A tyrosine on a target loop, next to a lysine and an aspartate, was the landmark of this site, with several arginines and isoleucines spread around it. The target was an archaeal asymmetrical bis(5'-nucleosyl)-tetraphosphatase, or possibly one domain of it, and the binder was a 90-residue helical minibinder. Every structure and effect on binding described here was computed, not measured.

Target sequence: MKNCIFCEIIRGGRRGAFVYRDGGAIAILDKYPIDLGHCLVIPREHHETIGEMDPRAVGDLFSRVPKIARAVVAGTGADAFSIAQNNGRAARQIVPHVHIHIIPRFNGRTTEWTSRTIPEDDELEQLAGEIRGHLPGPDQT

Starting binder: MTDLERNEKDAVLLTRLANDDNLTEDEEDLFGKTVLRMLQRIKKKVTDPALREEIEELQIVAGNAFAGGVEPEMQKEILARLLDIFEKAK

The predicted pose of the binder on its target:
Amino acid sequence: MKNCIFCEIIRGGRRGAFVYRDGGAIAILDKYPIDLGHCLVIPREHHETIGEMDPRAVGDLFSRVPKIARAVVAGTGADAFSIAQNNGRAARQIVPHVHIHIIPRFNGRTTEWTSRTIPEDDELEQLAGEIRGHLPGPDQT
Amino acid sequence: MTDLERNEKDAVLLTRLANDDNLTEDEEDLFGKTVLRMLQRIKKKVTDPALREEIEELQIVAGNAFAGGVEPEMQKEILARLLDIFEKAK
Repeated sequence: MKNCIFCEIIRGGRRGAFVYRDGGAIAILDKYPIDLGHCLVIPREHHETIGEMDPRAVGDLFSRVPKIARAVVAGTGADAFSIAQNNGRAARQIVPHVHIHIIPRFNGRTTEWTSRTIPEDDELEQLAGEIRGHLPGPDQT
Repeated sequence: MTDLERNEKDAVLLTRLANDDNLTEDEEDLFGKTVLRMLQRIKKKVTDPALREEIEELQIVAGNAFAGGVEPEMQKEILARLLDIFEKAK
């Protein structure tokens, strides 16, 4: 989709802080995270909501989440993680391309969707590299 | 510089950025950072629950919109909402 920010990142036409790539999906760090290490798992194929996807493709997309979430937890030192996936503007999906949020959570700290941090430019790339180091198997270029 | 003066300066900057069809990725990032910082400054001074809810709604919308970058249509929509909030907060 030519006017989609996530499609542009997938095609290499826009910067992203990549944590994971394979033939069907990518994972990038959110630029204004709820907490540091907030990650987005994004299918390469453009669909606006999971209601528009073949159910097997939905299952395949979500099958990546456990290993990416474990890497996010390990790379950030988080105590837990949350998962969210929003479909439609009323659910606060603003970029109309399916993406799964993986949000690291820390004991003694409460973060909300209203609470956004602004990481330094190189901080996201450094963290993405740390998280990639906790993924099993080879990471793609 | 006071928070009001900083918010006025940011409003001018954001308006200029939103009217430029040829932003670099760094300028798009500046737009996103400035929106979120300005929202937080406004929120500190607002006690009206309805206006606070508007601010918090826009914080969610902007954060979600800017996750991978800032699309031009989203810049204008978010800016219009931000300027409305700023005017109400004065």

That tyrosine, Tyr32, sat against the binder's helices 2 and 3. Helix 2 also met the target's Arg14 and Arg15, while helix 3 ran past its Arg92, Ile94 and Trp113. Each mutant was compared with the current lead, initially the starting binder. Substituted positions are always the binder's, and the residues they touched are the target's.

The first mutant combined Gly63 to Asp with Asn64 to Ile in helix 3. The Gly63 backbone had hydrogen-bonded to Arg116, while Asn64 had bonded to Arg116 and the Arg92 backbone and rested against Ile94 and Trp113. Predicted binding was far lower, with no reliable placement of the binder. Isoleucine cannot make asparagine's side-chain hydrogen bonds, and aspartate may not have fitted in a glycine's space.

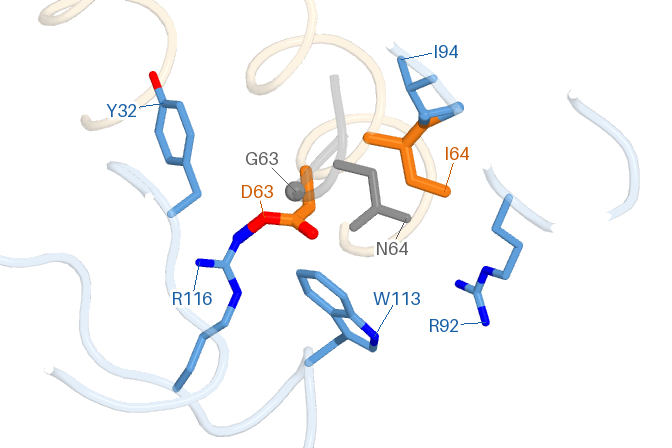
Gly63 to Asp and Asn64 to Ile near the target's Arg92, Ile94 and Arg116, with old side chains gray, new ones orange and target residues blue. The close-ups each come from a single predicted structure, whose polar contacts are dashed; some don't hold up in repeat predictions, and the text doesn't count them.

Next came Ile60 to Leu with Val61 to Leu, also in helix 3. Ile60 had nestled against Arg92, Trp113 and Thr114, and Val61 against Ile94. The modelled mutant seemed a much weaker binder and had no trustworthy docking. Both positions stayed hydrophobic, which suggested that side-chain shape mattered at one or both.

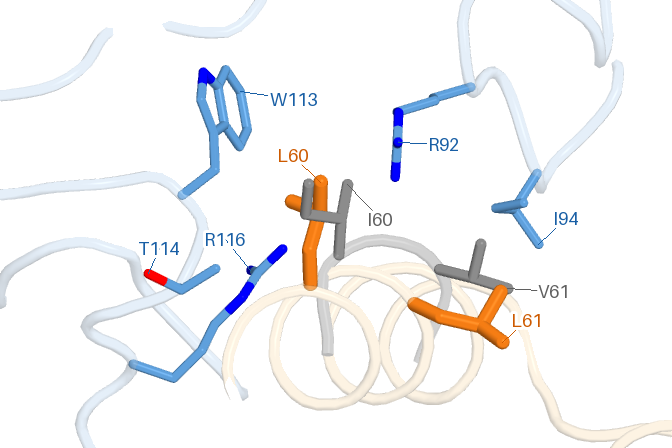
Ile60 to Leu and Val61 to Leu beside the target's Arg92, Ile94 and Trp113.

Glu25 to Gln was paired with Glu57 to Arg. Glu25, in helix 2, had lain against Arg14 and formed a salt bridge and a hydrogen bond with Arg15; Glu57, in helix 3, had bridged to Arg92. The prediction classed this pair as affinity-reducing. Gln25 kept the packing and hydrogen bond but not the bridge, Arg57 found no steady partner, and the binder's Asp29 lost its bridge to Arg15. Removing acids opposite arginines was the likely cost.

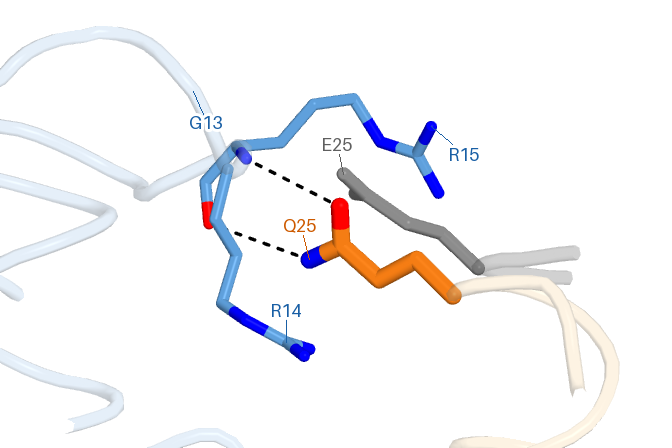
Glu25 to Gln beside the target's Gly13, Arg14 and Arg15.

Another mutant carried Val61 to Glu and Ala67 to Glu. Val61 had touched Ile94, and Ala67, in the loop after helix 3, had made a backbone-to-backbone hydrogen bond with Lys31. With both applied, predicted binding was enhanced, and this became the current lead. Glu61 still touched Ile94 and added a salt bridge to Arg89. Glu67 kept the backbone bond, reached the target's Leu40 and Asp30, and hydrogen-bonded to His99. The new polar contacts apparently outweighed having like charges close together, Glu67 by Asp30 and the binder's Arg81 by Arg89, though neither substitution was tested alone.

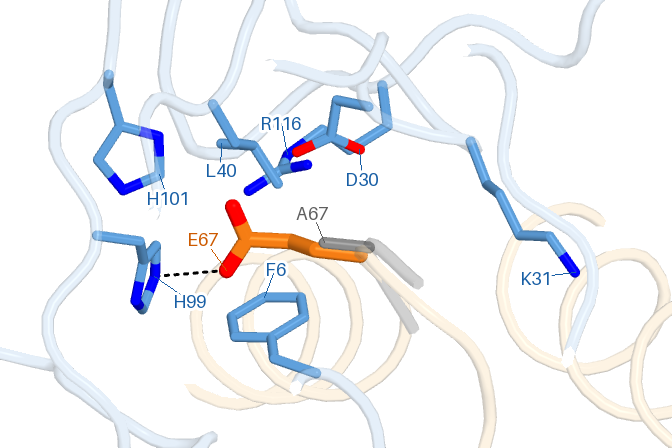
Ala67 to Glu among the target's Asp30, Lys31, Leu40 and His99.

On that background, Ala65 to Met was tried with Glu77 to Asp. Ala65, in helix 3, had sat against Ile94, and Glu77, in helix 4, had bridged to Arg89. This mutant's computed binding was diminished. Met65 still touched Ile94 without gaining a partner, while Asp77 lost steady contact, probably because aspartate was too short to reach the arginine.

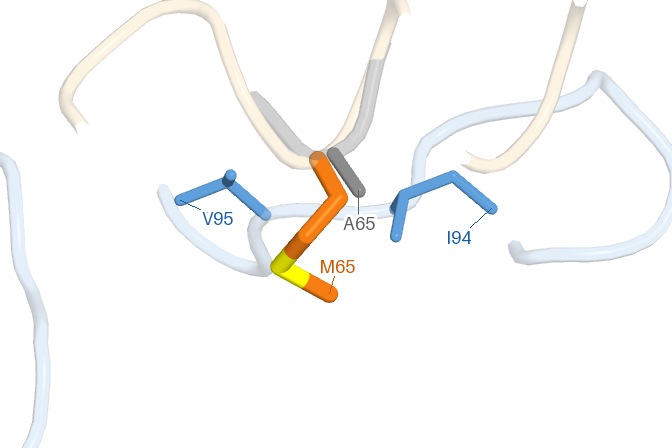
Ala65 to Met next to the target's Ile94 and Val95.

Leu36 to Ala came with Arg81 to Asp. Leu36, in helix 2, had leaned on Tyr32, and Arg81, in helix 4, had been near the similarly charged Arg89. Binding was predicted to be far lower. The binder shifted, Ala36 only grazed Ile118, and the binder's Glu25 lost its packing against Arg14 and Arg15. Asp81 did bridge to Arg92, but that apparently could not make up for the thinner cover over Tyr32 and the altered fit.

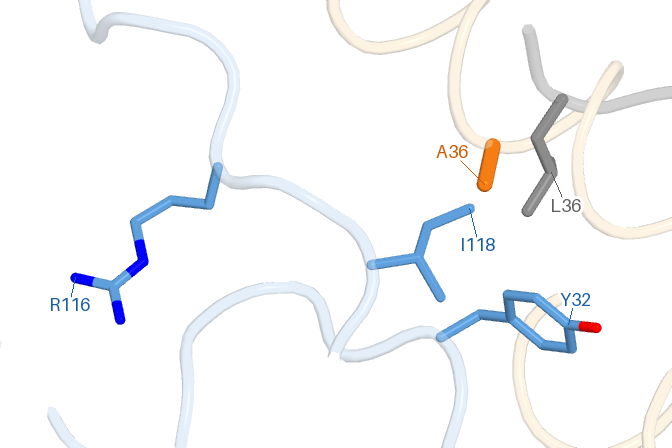
Leu36 to Ala with the target's Tyr32, Arg116 and Ile118.

Gln40 to Arg was then combined with Gln75 to Met. Gln40, in helix 2, had hydrogen-bonded to the Arg116 backbone, whereas Gln75, in helix 4, had no steady target contact. In the model this mutant looked like a stronger binder, and it became the current lead. Arg40 retained the backbone bond and Met75 still had no regular partner. Elsewhere, the binder's Leu36 gained contact with Ile118 and its Glu67 lost contact with the target's Leu40. Helix 2 may have seated better, but the contacts did not clearly explain the gain.

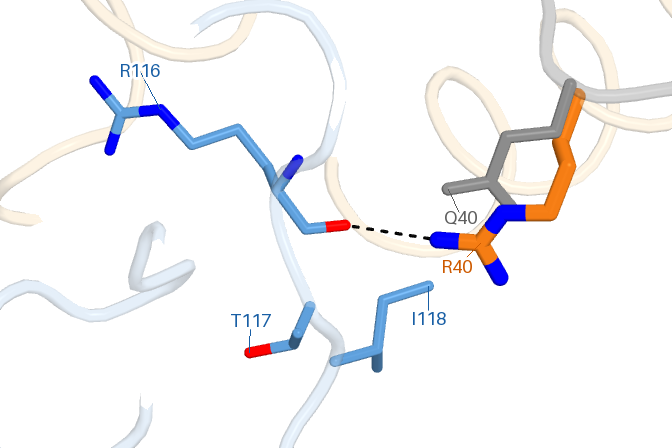
Gln40 to Arg alongside the target's Arg116, Thr117 and Ile118.

Arg40 to Lys was tested with Glu67 to Asn. In the current lead, Arg40 held the Arg116 backbone, and Glu67 bonded to Lys31 and His99 and also formed a salt bridge with Arg116. The pair was predicted to be strongly affinity-reducing, and no dependable complex emerged. Asparagine is shorter and uncharged, so it could not have kept that bridge, and lysine offers fewer hydrogen-bonding options than arginine. Either could have contributed.

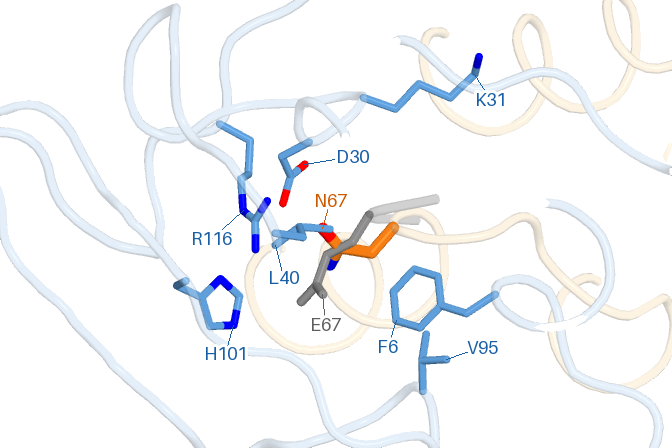
Glu67 to Asn, overlaid on the earlier design's pose, near the target's Asp30, Lys31 and Arg116.

Phe66 to Leu went in with Gly68 to Ala. Phe66, at the end of helix 3, had rested on Tyr32, and the loop residue Gly68 had brushed Ile5, Phe6, Ile9 and Lys31. With these applied, expected binding was greatly reduced and the binder's position was uncertain. Leucine gave up the ring-to-ring contact, and even a methyl group at 68 may have crowded the target or strained the loop.

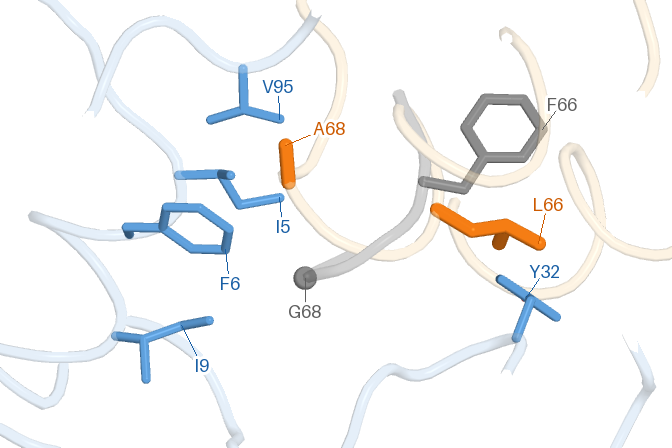
Phe66 to Leu and Gly68 to Ala, overlaid on the earlier design's pose, with the target's Ile5, Phe6, Ile9 and Tyr32.

A further mutant joined Ile60 to Glu with Phe66 to His, replacing the residues that had lain against Arg92, Trp113 and Thr114 and against Tyr32, respectively. Its computed binding was sharply diminished. Glu60 bridged to Arg92 and still touched Trp113 but lost Thr114. His66 stayed on Tyr32, while the neighbouring Glu67 lost its backbone bond to Lys31. Polar side chains seemed poor replacements at these packing positions, even with a salt bridge added.

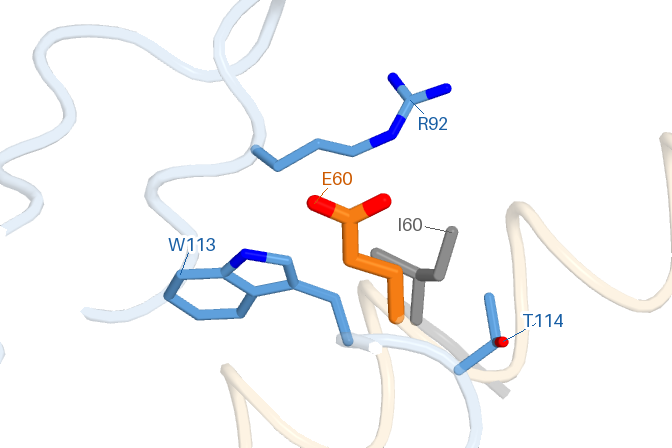
Ile60 to Glu against the target's Arg92, Trp113 and Thr114.

Asp29 to Asn and Gly32 to Asn both fell in helix 2. Asp29 had bridged to Arg15 and Lys31, with its backbone hydrogen-bonded to Tyr32, and the binder's Gly32 had just skimmed that tyrosine. For this pair, predicted binding was lower. Asn29 was left with a hydrogen bond to Lys31, while Asn32 made fuller contact with Tyr32. The extra packing probably did not repay the lost charge pairing.

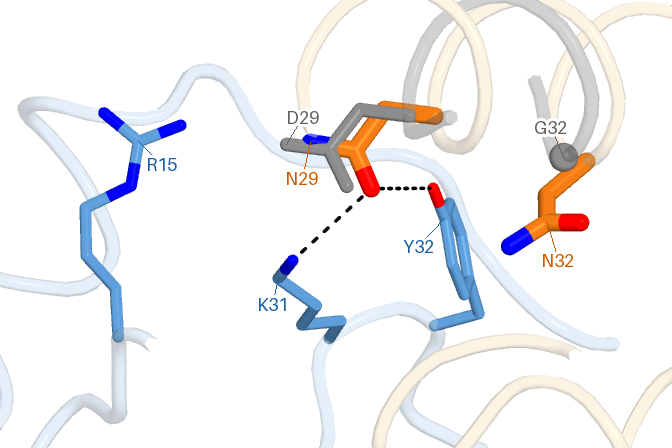
Asp29 to Asn and Gly32 to Asn facing the target's Arg15, Lys31 and Tyr32.

Lys33 to Glu was coupled with Glu77 to Ala. Lys33, in helix 2, had stretched along Tyr32 and Ile118 and bridged to Asp121, while Glu77 had paired with Arg89. The modelled mutant appeared to be a far weaker binder, with no credible docking. Both salt bridges became impossible, and Glu33 would presumably have been repelled by Asp121.

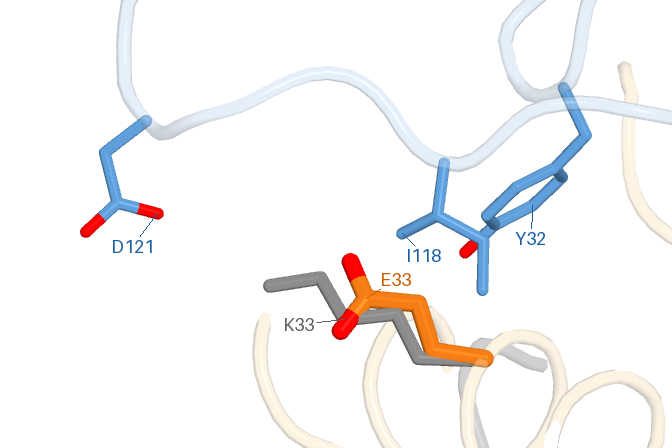
Lys33 to Glu, overlaid on the earlier design's pose, with the target's Tyr32, Ile118 and Asp121.

Glu28 to Gln and Glu57 to Gln neutralized the acids that had bridged to Arg14 and Arg92, respectively. The calculation rated the pair as strongly affinity-reducing. Neither glutamine held a steady contact, and the binder's Glu61 and Glu77 also lost their bridges to Arg89. Since glutamine is about the size of glutamate, the missing charge was the likely cause.

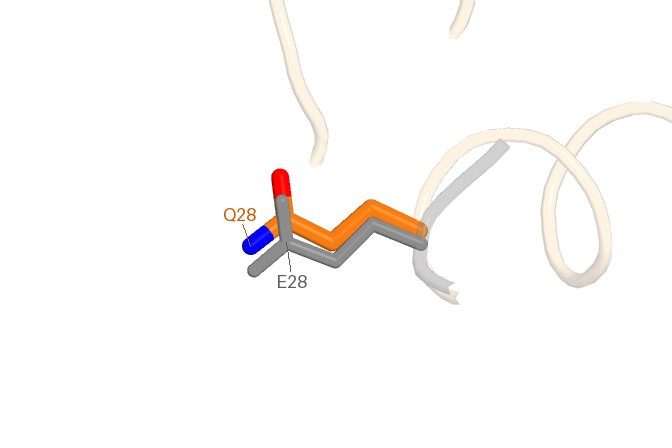
Glu28 to Gln, with the old binder overlaid on the new pose and no target residue near enough to draw.

Glu28 to Arg was tried with Glu61 to Val, which restored the starting residue there. The two glutamates had bridged to Arg14 and Arg89, respectively. With both applied, predicted binding was heavily reduced, and the complex could not be modelled with confidence. Val61 had been compatible with docking in the starting binder, so suspicion fell on placing an arginine opposite Arg14, perhaps compounded by the lost Arg89 bridge.

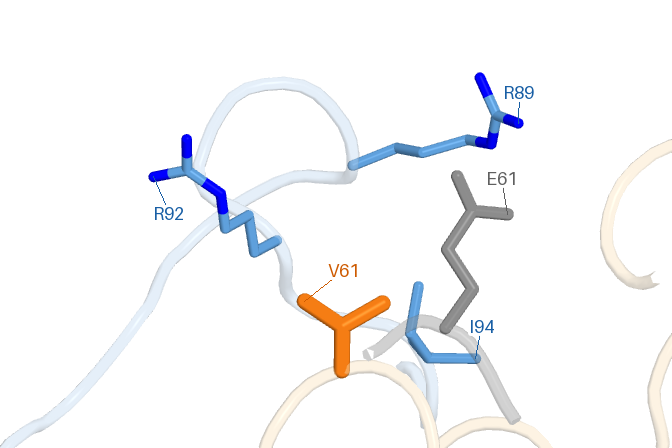
Glu61 to Val near the target's Arg89, Arg92 and Ile94.

Leu36 to Gly was accompanied by Pro72 to Lys. Leu36 had spanned Tyr32 and Ile118, and Pro72, in helix 4, had lightly touched Arg14. Computed binding was greatly diminished, with no convincing placement. Glycine removed a hydrophobic side chain and may have loosened helix 2, while lysine would have brought positive charge toward Arg14.

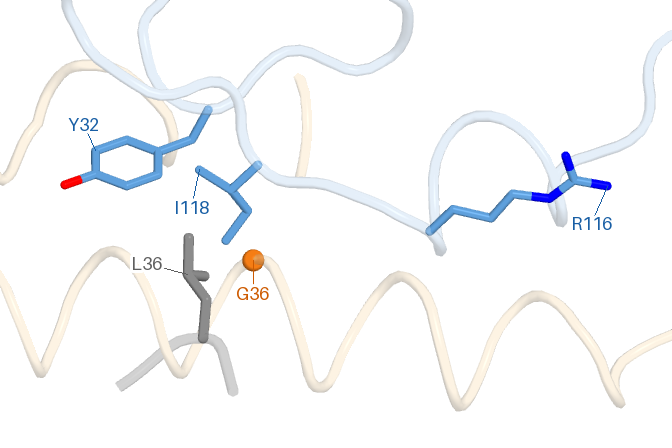
Leu36 to Gly with the target's Tyr32, Arg116 and Ile118.

Asp26 to Gly was combined with Glu67 to Gln. Asp26, in helix 2, had bridged to Arg15, and Glu67 had engaged Lys31, His99 and Arg116. Predicted binding was far lower, and the binding mode was unresolved. Glutamine kept glutamate's length, so lost charge at either position was a plausible cause, as was a glycine weakening the helix.

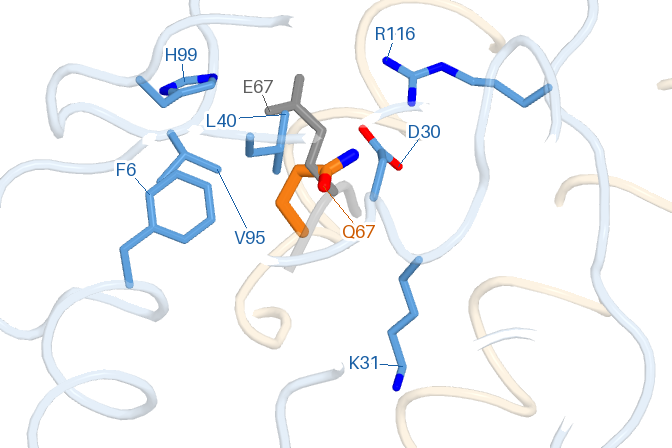
Glu67 to Gln, overlaid on the earlier design's pose, among the target's Asp30, Lys31, His99 and Arg116.

Leu36 to Ile came with Ala65 to Gly. Leu36 had covered Tyr32 and Ile118, and Ala65 had touched Ile94. As modelled, this mutant seemed a much weaker binder. It docked differently, with Ile36 reaching only Tyr32 and Gly65 merely brushing Ile94 and Val95. Both hydrophobic contacts had thinned, and both new residues favor helices less than the ones they replaced, so either effect may have mattered.

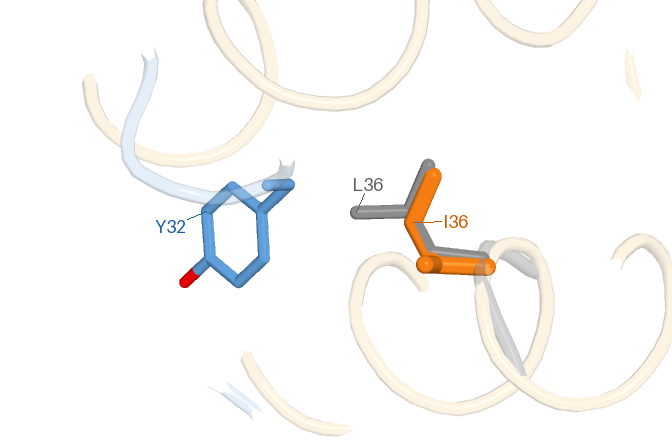
Leu36 to Ile beside the target's Tyr32, with the old binder overlaid on the new pose.

Ala65 to Met returned, this time with Gly68 to Tyr. Ala65 had contacted Ile94, and Gly68 had skirted Ile5, Phe6, Ile9 and Lys31. The prediction marked the pair as strongly affinity-reducing and gave no reliable complex. An earlier mutant containing Met65 had still docked, so the bulky tyrosine was the likelier culprit, consistent with a loop that had little room at 68.

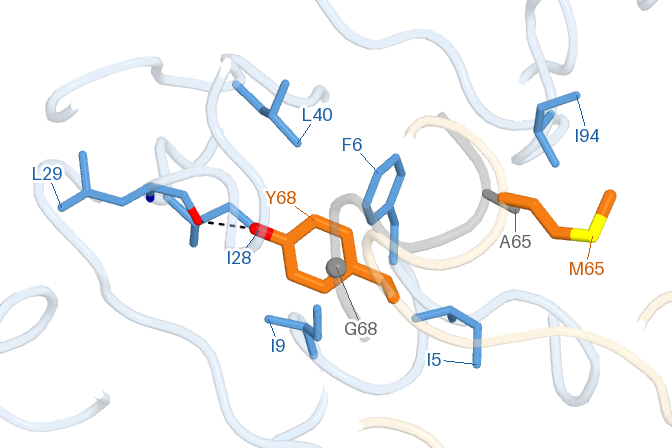
Ala65 to Met and Gly68 to Tyr near the target's Ile5, Phe6, Ile9 and Ile94.

The best design overall therefore carried Gln40 to Arg, Val61 to Glu, Ala67 to Glu and Gln75 to Met. It had a confidently modelled interface and was predicted to bind far better than the starting binder.

Final binder: MTDLERNEKDAVLLTRLANDDNLTEDEEDLFGKTVLRMLRRIKKKVTDPALREEIEELQIEAGNAFEGGVEPEMMKEILARLLDIFEKAK

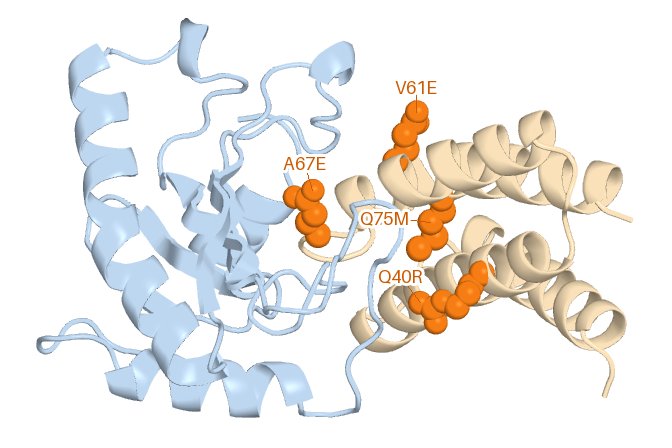
The final complex, with the target pale blue, the binder pale orange and side chains differing from the start shown as orange spheres.

Because substitutions came in pairs, the lessons for individual positions remained inferences. Broadly, the predictions favored acids facing the target's basic residues: Glu25, Asp26, Glu28 and Asp29 toward Arg14, Arg15 and Lys31; Glu57 toward Arg92; Glu61 and Glu77 toward Arg89; and Glu67 toward His99 and Arg116. The exception was the binder's Lys33, whose positive charge suited the target's Asp121.

Between those charges, the predictions favored closely fitted hydrophobic side chains: Leu36 and Phe66 on the target's Tyr32, Ile60 on Trp113 and Thr114, and Ala65 on Ile94. They also favored glycine at 63 and 68, and hydrogen-bonding side chains at 40 and 64 near the target's Arg116. The changes to avoid, by these predictions, were neutralizing, shortening or reversing the paired charges, adding bulk at those two glycines, and reshaping the hydrophobic contacts, where even mutants with leucine and isoleucine swaps fared badly.